# Shaping a minibinder against FlgN

The surface we are covering is a long, helical stretch of the flagellar biosynthesis protein FlgN, from Pseudomonadota, where hydrophobic patches lie among polar and charged side chains. Our 64-residue minibinder lays its first helix along it. A loop follows, then a second helix that makes little contact.

The target sequence: MQILELMKEANTLLQQILEATLQERSYLRARNLDAFAQCVDQKELLIHSLETNHDTRSNWVKSRGNEFSRSGFLAAIADLKDKAVIEQELSAMESLLGECKRQTDINNTVVGRTLSVTTKYLDILKGHQQDKQVYSPSGKATHHAASHVLGKA

The starting binder: MSEKEEKKEVAEFVYELLKQMKANFRLKNLKIGPDELDGDEYIDLEEAFKFVEKAMKEIKKYKN

Structure prediction before any mutation:
Amino acid sequence: MQILELMKEANTLLQQILEATLQERSYLRARNLDAFAQCVDQKELLIHSLETNHDTRSNWVKSRGNEFSRSGFLAAIADLKDKAVIEQELSAMESLLGECKRQTDINNTVVGRTLSVTTKYLDILKGHQQDKQVYSPSGKATHHAASHVLGKA
Amino acid sequence: MSEKEEKKEVAEFVYELLKQMKANFRLKNLKIGPDELDGDEYIDLEEAFKFVEKAMKEIKKYKN
């Protein structure tokens, strides 16, 4: 596959990942857990494809005697007829990757808060199985993973 | 529903949230363009991945 086609593929995958990231947030907020799970799985496949594409592009740049850096990439394409179009794809890729990472950071915050609340609820259910109306008497829950490890020592 | 079924549903939800975190770590650690303009973006998240995978394995016990 030519380097221009690899760049276009990466940008298509990044756009799909961005769309999946926004859809994950929407399904989570709507409490549509089945759709959320399917979206998470699809996003994992897209990320895997992007990782494969990244490895192929990195190896191509190195095979031309350059490091996989901005300057190395520009040197690797310097003698190509479609250099200008490749540079346009590179600029688009930098923008898309930035937006993907920004939206992923938003999702990480939402997921992290949701996970914290949900994990605490699961811990309460584990601690109160024999008495359905009992909750933690302290109300100051500690990190149960750390408590579990310490109890093992 | 029963408390056993409620714990299973909560565990399934936690499992999916952990999968989302794992996928997001992979994306944030991915360098697919020249990142030198923004400095070093590579972060070795191997220990974080191991921790998330351990958590997923533990939660899986309550899915069944």

Every structure and outcome here is a prediction, with no measured affinity behind it. At each step we edit the working design, the best so far, and compare the result with it. Only improvements are carried forward.

## The middle and far end of the first helix

We begin with F13K, Q20L and L30N, which together are expected to make a weaker binder. Originally, binder Phe13 rests against the target's Leu28 and Leu33, Gln20 hydrogen-bonds to target Glu24, and Leu30 lies on target Leu50, Glu51 and His54. The variant cannot be placed reliably, so we have no new contacts to read. Charge in a greasy patch and a lost hydrogen-bonding group are both plausible costs.

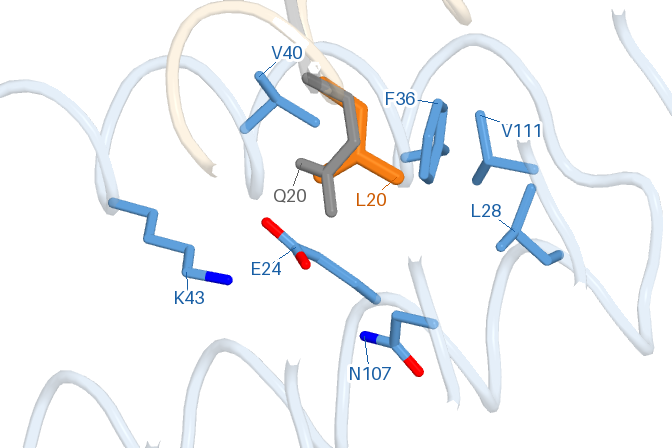
Q20L, with the old side chain gray, the new one orange, and target residues including Glu24, Phe36 and Val40 blue. In every panel, a dashed line is a polar contact in that particular model; the text goes by what most predictions agree on, which may be fewer bonds.

Next come F13Y, L17N and E41T, and the modelled interaction gets weaker. Binder Leu17 normally sits beside Phe13, among the target's Leu28, Phe36, Val111 and Leu115, while binder Glu41, on the second helix, has no regular partner. The new arrangement is uncertain, but small, polar asparagine may fill that hydrophobic site poorly.

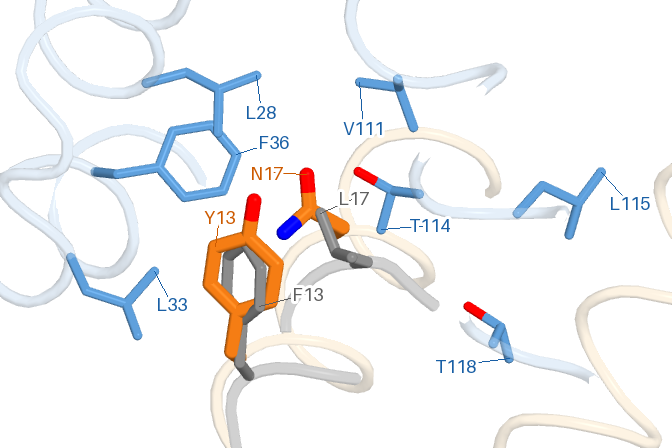
F13Y and L17N among target Leu28, Leu33, Phe36 and Leu115.

With K28H and E41Q, the prediction is essentially unchanged. Binder position 28 trades a salt bridge to target Asp105 for a hydrogen bond, and shifts from target Thr104 to Lys101. Position 41 stays unengaged. The salt bridge appears replaceable.

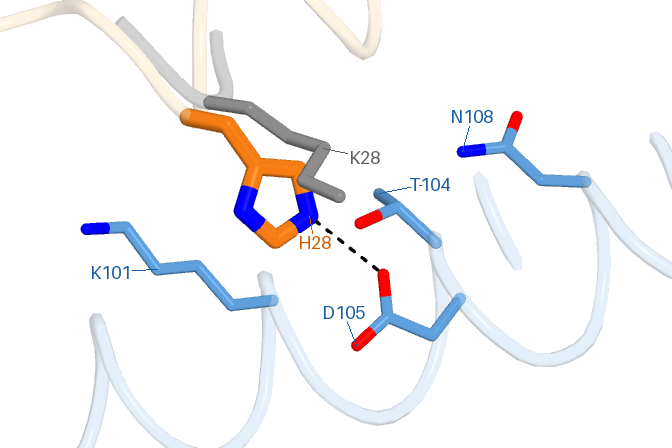
K28H near target Lys101, Thr104 and Asp105.

L27N and E36H are predicted to destabilize the complex. Binder Leu27 had rested on target Ile17, whereas Glu36, in the binder's loop, only grazed target Phe68. No dependable structure emerges, although losing the leucine's hydrophobic contact is a reasonable suspect.

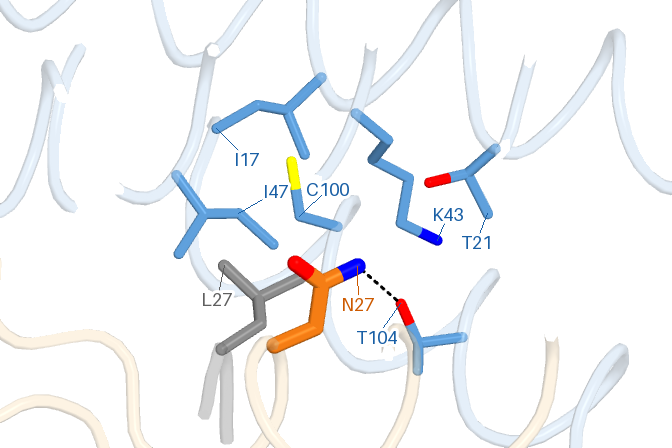
L27N with target Ile17, Ile47 and Thr104.

## The two ends of the interface

K7I, near the binder's N-terminus, gives a predicted gain. The lysine touched only target Leu125; isoleucine also reaches Leu122 and Gln129. Because this edit comes alone, we can credit it, and the likely reason is that a branched hydrocarbon covers these leucines better than a flexible, charged chain. Ile7 enters the working design.

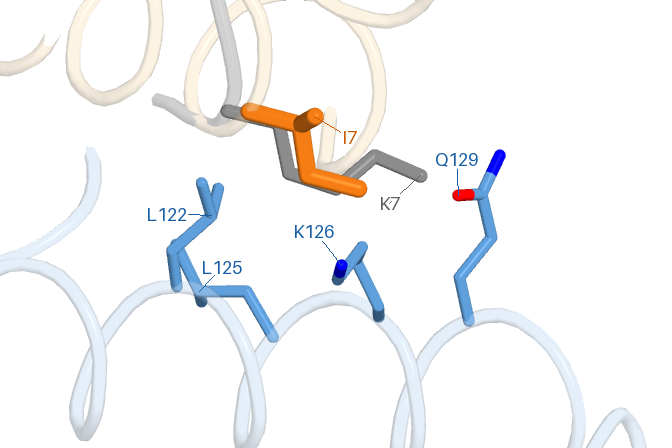
K7I beside target Leu122, Leu125 and Gln129.

Now L18R, L27M, K31Y and Y62F: the set is strongly disfavored by the calculation. Beforehand, binder Leu18 met target Leu115, Leu27 met Ile17, the backbone at 31 hydrogen-bonded to His54, and Tyr62 on the second helix leaned on Lys126. Arginine may suit the leucine neighbor badly, but without a trustworthy placement we cannot divide the blame.

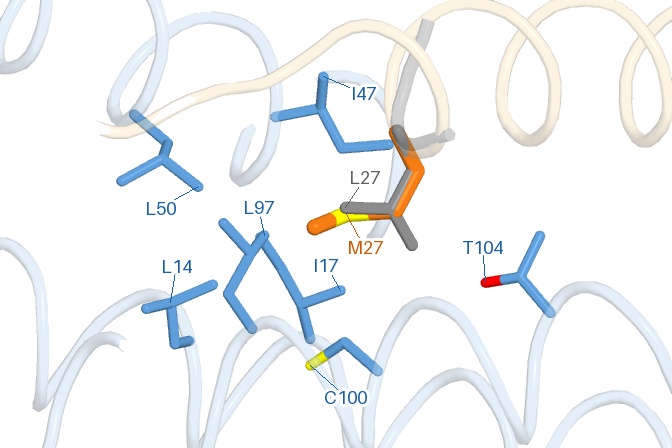
L27M amid target Ile17, Ile47, Leu50 and Leu97.

Q20S and P34S are predicted to stabilize the complex. Binder Ser20 keeps the hydrogen bond to target Glu24 with a shorter side chain, still touching Phe36 and Val40. In the loop, Ser34 gives up proline's contacts, while binder Gly33 gains a backbone hydrogen bond to target Arg70 and Ile32 changes partners. Either region could supply the benefit, and we keep both edits.

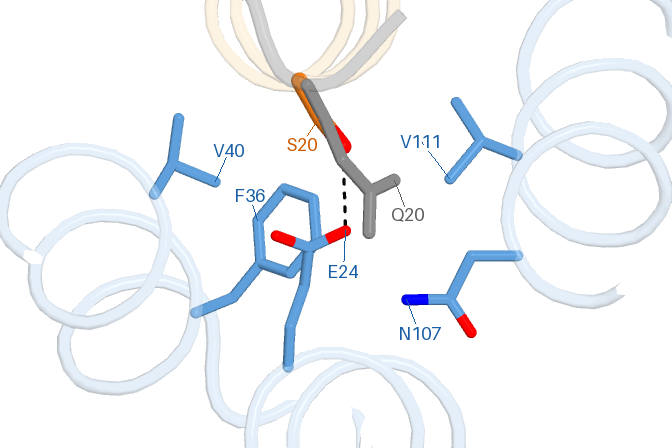
Q20S with target Glu24, Phe36 and Val40.

I7F, R26D, L30E and Y62M bring a large predicted loss. Binder Phe7 retains the target leucines but misses Gln129, and Met62 scarcely reaches the target. The charges look more troubling. Arg26 had formed a salt bridge with target Glu51; aspartate loses it, and Glu30 puts a negative charge beside that same glutamate. Repulsion probably contributes.

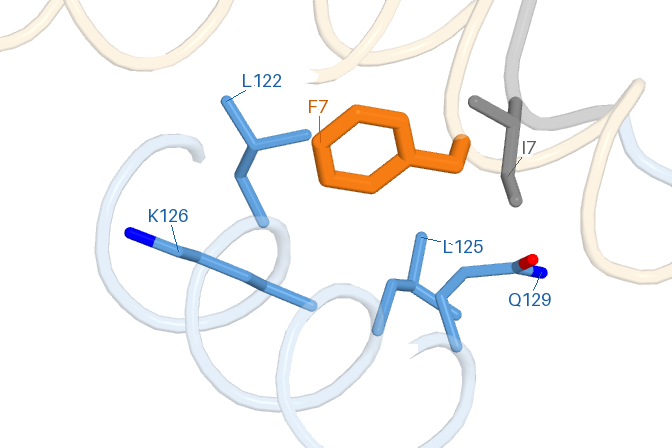
I7F against target Leu122, Leu125, Lys126 and Gln129.

## The central hydrophobic patch and its borders

For L17Q, A23I and L30Y, modelled binding stays about level. Binder Gln17 preserves most of leucine's contacts and hydrogen-bonds to target Thr118 and the Leu115 backbone. Ile23 reaches target Val40 and Glu44, and Tyr30 hydrogen-bonds to Arg57, but binder residues 26 and 27 each lose a hydrophobic contact. A polar residue can evidently be accommodated at 17, perhaps when it is long enough to find partners.

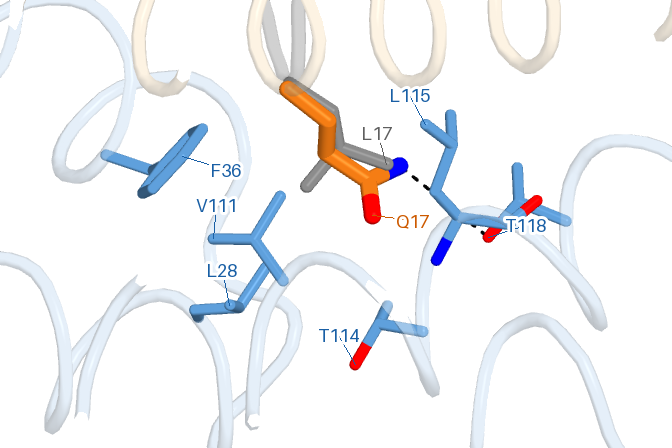
L17Q among target Leu28, Phe36, Leu115 and Thr118.

F13I and K19R also leave the prediction much as it was. Binder Ile13 holds target Leu33 and Thr118 but lets go of Leu28 and Thr114. Arg19 keeps the salt bridge to target Asp41 and adds another to Glu44. The changes may offset each other, or both may matter little.

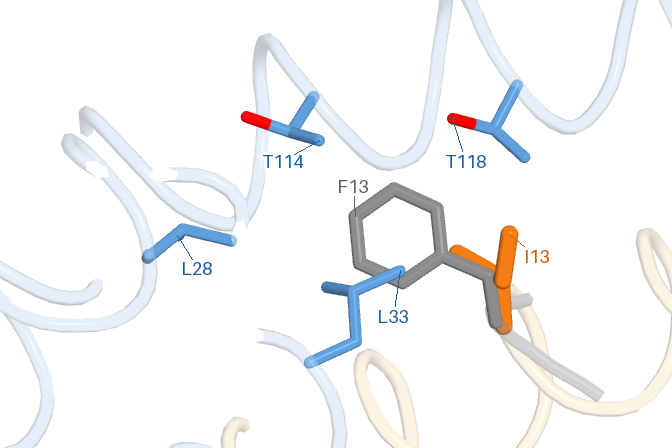
F13I with target Leu28, Leu33, Thr114 and Thr118.

## Along the length of the first helix

The variant with E3L, M21L, K28I and K31I is expected to be a stronger binder. Leu3 exchanges a hydrogen bond to target His128 for close contact with Leu125, His128 and Gln129. Leu21 keeps target Val111 and adds Asn108. Ile28 stays on target Thr104 without the salt bridge, and Ile31 trades a backbone hydrogen bond for a seat against target Leu97, Cys100 and Lys101. Broader nonpolar coverage seems to outweigh the lost polar bonds, though no edit is isolated. All four join the working design.

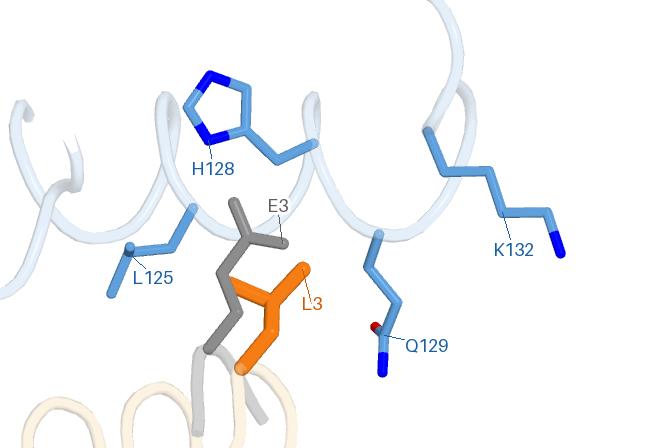
E3L near target Leu125, His128 and Gln129.

M1W, F13I, I28L and L30A make no appreciable difference to the calculation. At the binder's tip, position 1 swaps a backbone hydrogen bond to target His143 for contact with His144. Ile13 again covers less than phenylalanine, and Leu28 adds target Lys101. Ala30 loses its hold on the target altogether, which suggests that leucine there is not essential.

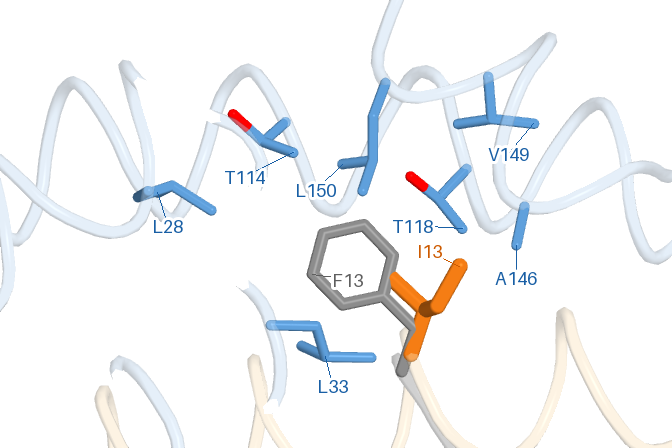
F13I with target Leu28, Leu33, Val149 and Leu150.

With S2N and V14I, the modelled interaction holds steady. Binder position 2 contributes little in either form. Val14 touched target Thr118, and the larger isoleucine also reaches Leu115 and Leu122. It fits, but the added contact brings no evident reward here.

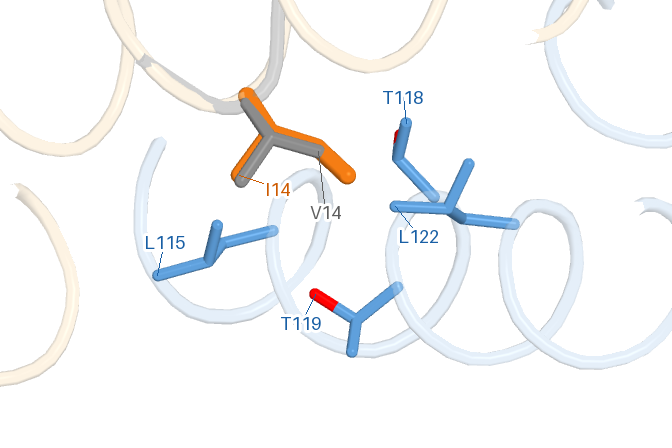
V14I between target Leu115, Thr118 and Leu122.

A11V, V14M, A23L and L27E amount to a predicted loss. Binder Val11 and Met14 both reach target Leu122, and Leu23 spreads over target Val40, Glu44 and Ile47. Glu27 leaves target Ile17 for a salt bridge with Lys43 and a hydrogen bond to Thr104. Meanwhile, binder Val10 and Tyr62 lose contacts. Crowding or a partly buried charge could be responsible; the contacts alone do not settle it.

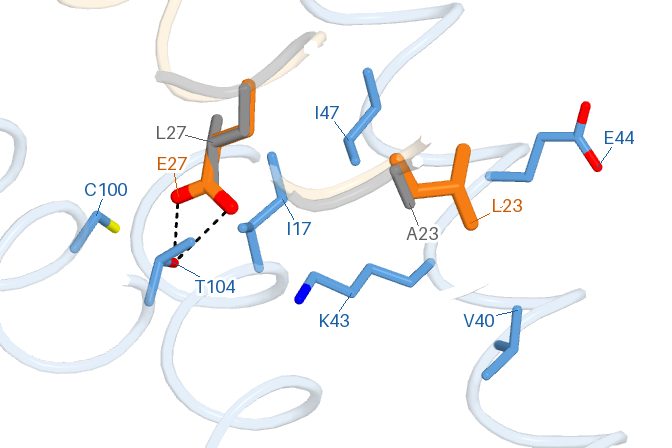
L27E and A23L near target Ile17, Val40, Lys43 and Ile47.

E9Y, V10Q, V14R and I31L are expected to weaken binding. Binder Tyr9 finds target Leu33, and Leu31 keeps isoleucine's partners. Gln10, however, loses target Leu122, while Arg14 moves from target Thr118 to Leu115 and hydrogen-bonds to Thr119. Polar groups at 10 and 14 probably make poor cover for this leucine-rich face.

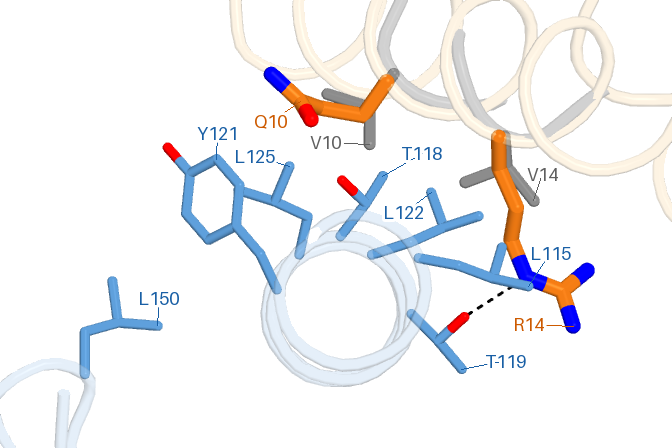
V10Q and V14R along target Leu115, Thr119, Tyr121 and Leu122.

## The acidic rim and the second helix

E16T, D44R and F51A are favored by the calculation. Binder Glu16 lay close to target Asp41; threonine removes that like-charge pairing and stays against Phe36 and Ala37. Binder Phe13 also picks up target Phe36. Positions 44 and 51, on the second helix, have no lasting target contact before or after. Relief of repulsion is the simplest reading, although all three edits make the binder's net charge or fold a possible factor. We carry the whole set forward.

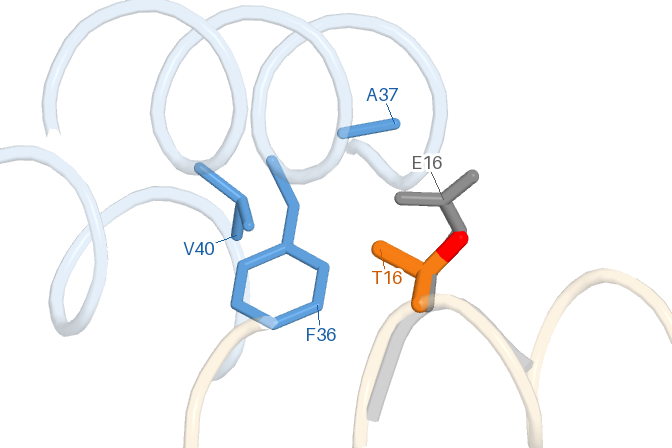
E16T beside target Phe36, Ala37 and Val40.

A23N alone is neutral in the prediction. Where alanine only brushed the target, asparagine hydrogen-bonds to the backbone of target Val40 and touches Glu44 and Ile47. Binder Leu27 loses Ile47, however, and the new bond may only repay the cost of shedding water.

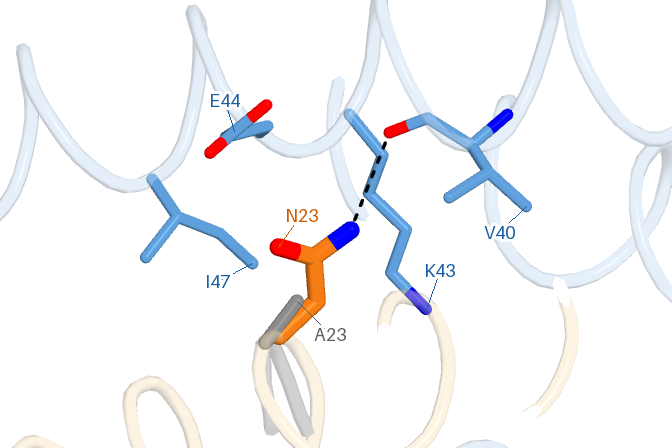
A23N with target Val40, Glu44 and Ile47.

## The leucine-rich face

I7D, L17F, L21W and I59D are predicted to destabilize the complex severely. Binder Asp7 abandons target Leu125 and Gln129, making only a backbone hydrogen bond to Tyr121. Phe17 and Trp21 both lose target Val111, and Asp59 loses a faint touch on Leu122. The binder shifts, and its Leu3 comes away. Charge at 7 and bulk in the center plausibly spoil the fit together.

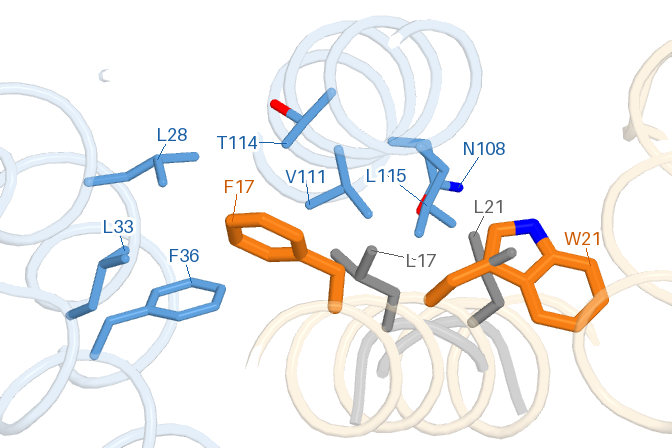
L17F and L21W near target Phe36, Val111 and Leu115.

With V14I, N24G, F25N and E46K, the modelled interaction gets stronger. Binder Ile14 again spans target Leu115, Thr118 and Leu122. Gly24 gives up asparagine's hydrogen bonds to target Lys43 and Asn108, but Asn25 now bonds to Asn108, which phenylalanine hardly reached. Lys46, on the second helix, stays off the target. Since V14I brought no gain alongside S2N, the benefit probably involves the other edits. All four are retained.

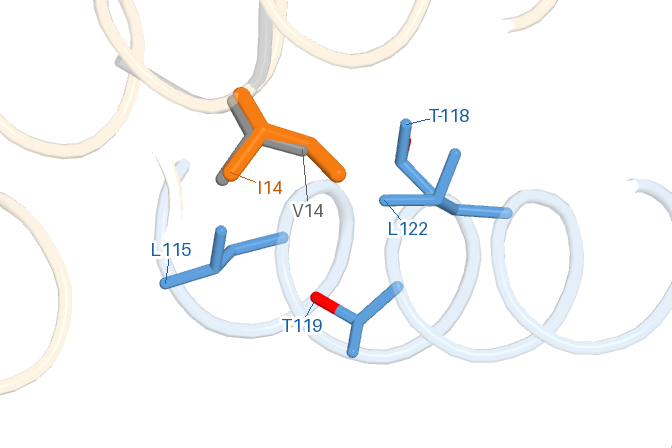
V14I with target Leu115, Thr118, Thr119 and Leu122.

## What FlgN wants from a binder

That working design is the overall best. It is expected to be a much stronger binder than the start, and its interface is modelled with confidence.

Its sequence: MSLKEEIKEVAEFIYTLLKSLKAGNRLINLIIGSDELDGDEYIRLKEAFKAVEKAMKEIKKYKN

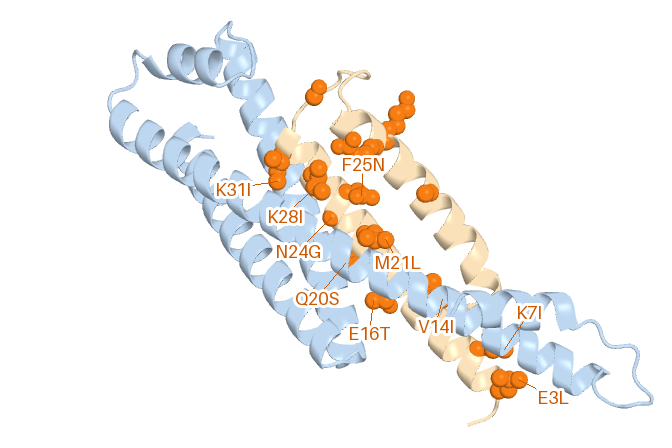
The whole final complex, with the target pale blue, the binder pale orange, and side chains that differ from the start as orange spheres.

The predictions favor a continuous stripe of moderately sized hydrophobic side chains on the binder's first helix. Positions 3, 7, 10 and 14 cover the face around target Leu122 and Leu125, with isoleucine at 7 the best-supported single choice. Phe13, Leu17, Leu18 and Leu21 occupy the center, around target Leu28, Phe36, Val111 and Leu115, where isoleucine at 13 and glutamine at 17 also appear tolerable. Leu27, Ile28 and Ile31 extend the stripe toward target Ile47, Thr104 and Leu97, while position 30 is more forgiving.

Along the edges, the calculations favor matched polar partners: a small hydrogen-bonding residue at binder position 20 for target Glu24, asparagine at 25 for Asn108, positive residues at 19 and 26 for Asp41 and Glu51, and an uncharged one at 16.

They argue against acidic side chains near those target carboxylates, charges within the hydrophobic stripe, and bulky rings at 17 and 21 together, though these warnings come from combined edits. Extra contacts alone, as at binder position 23, do not ensure a predicted gain.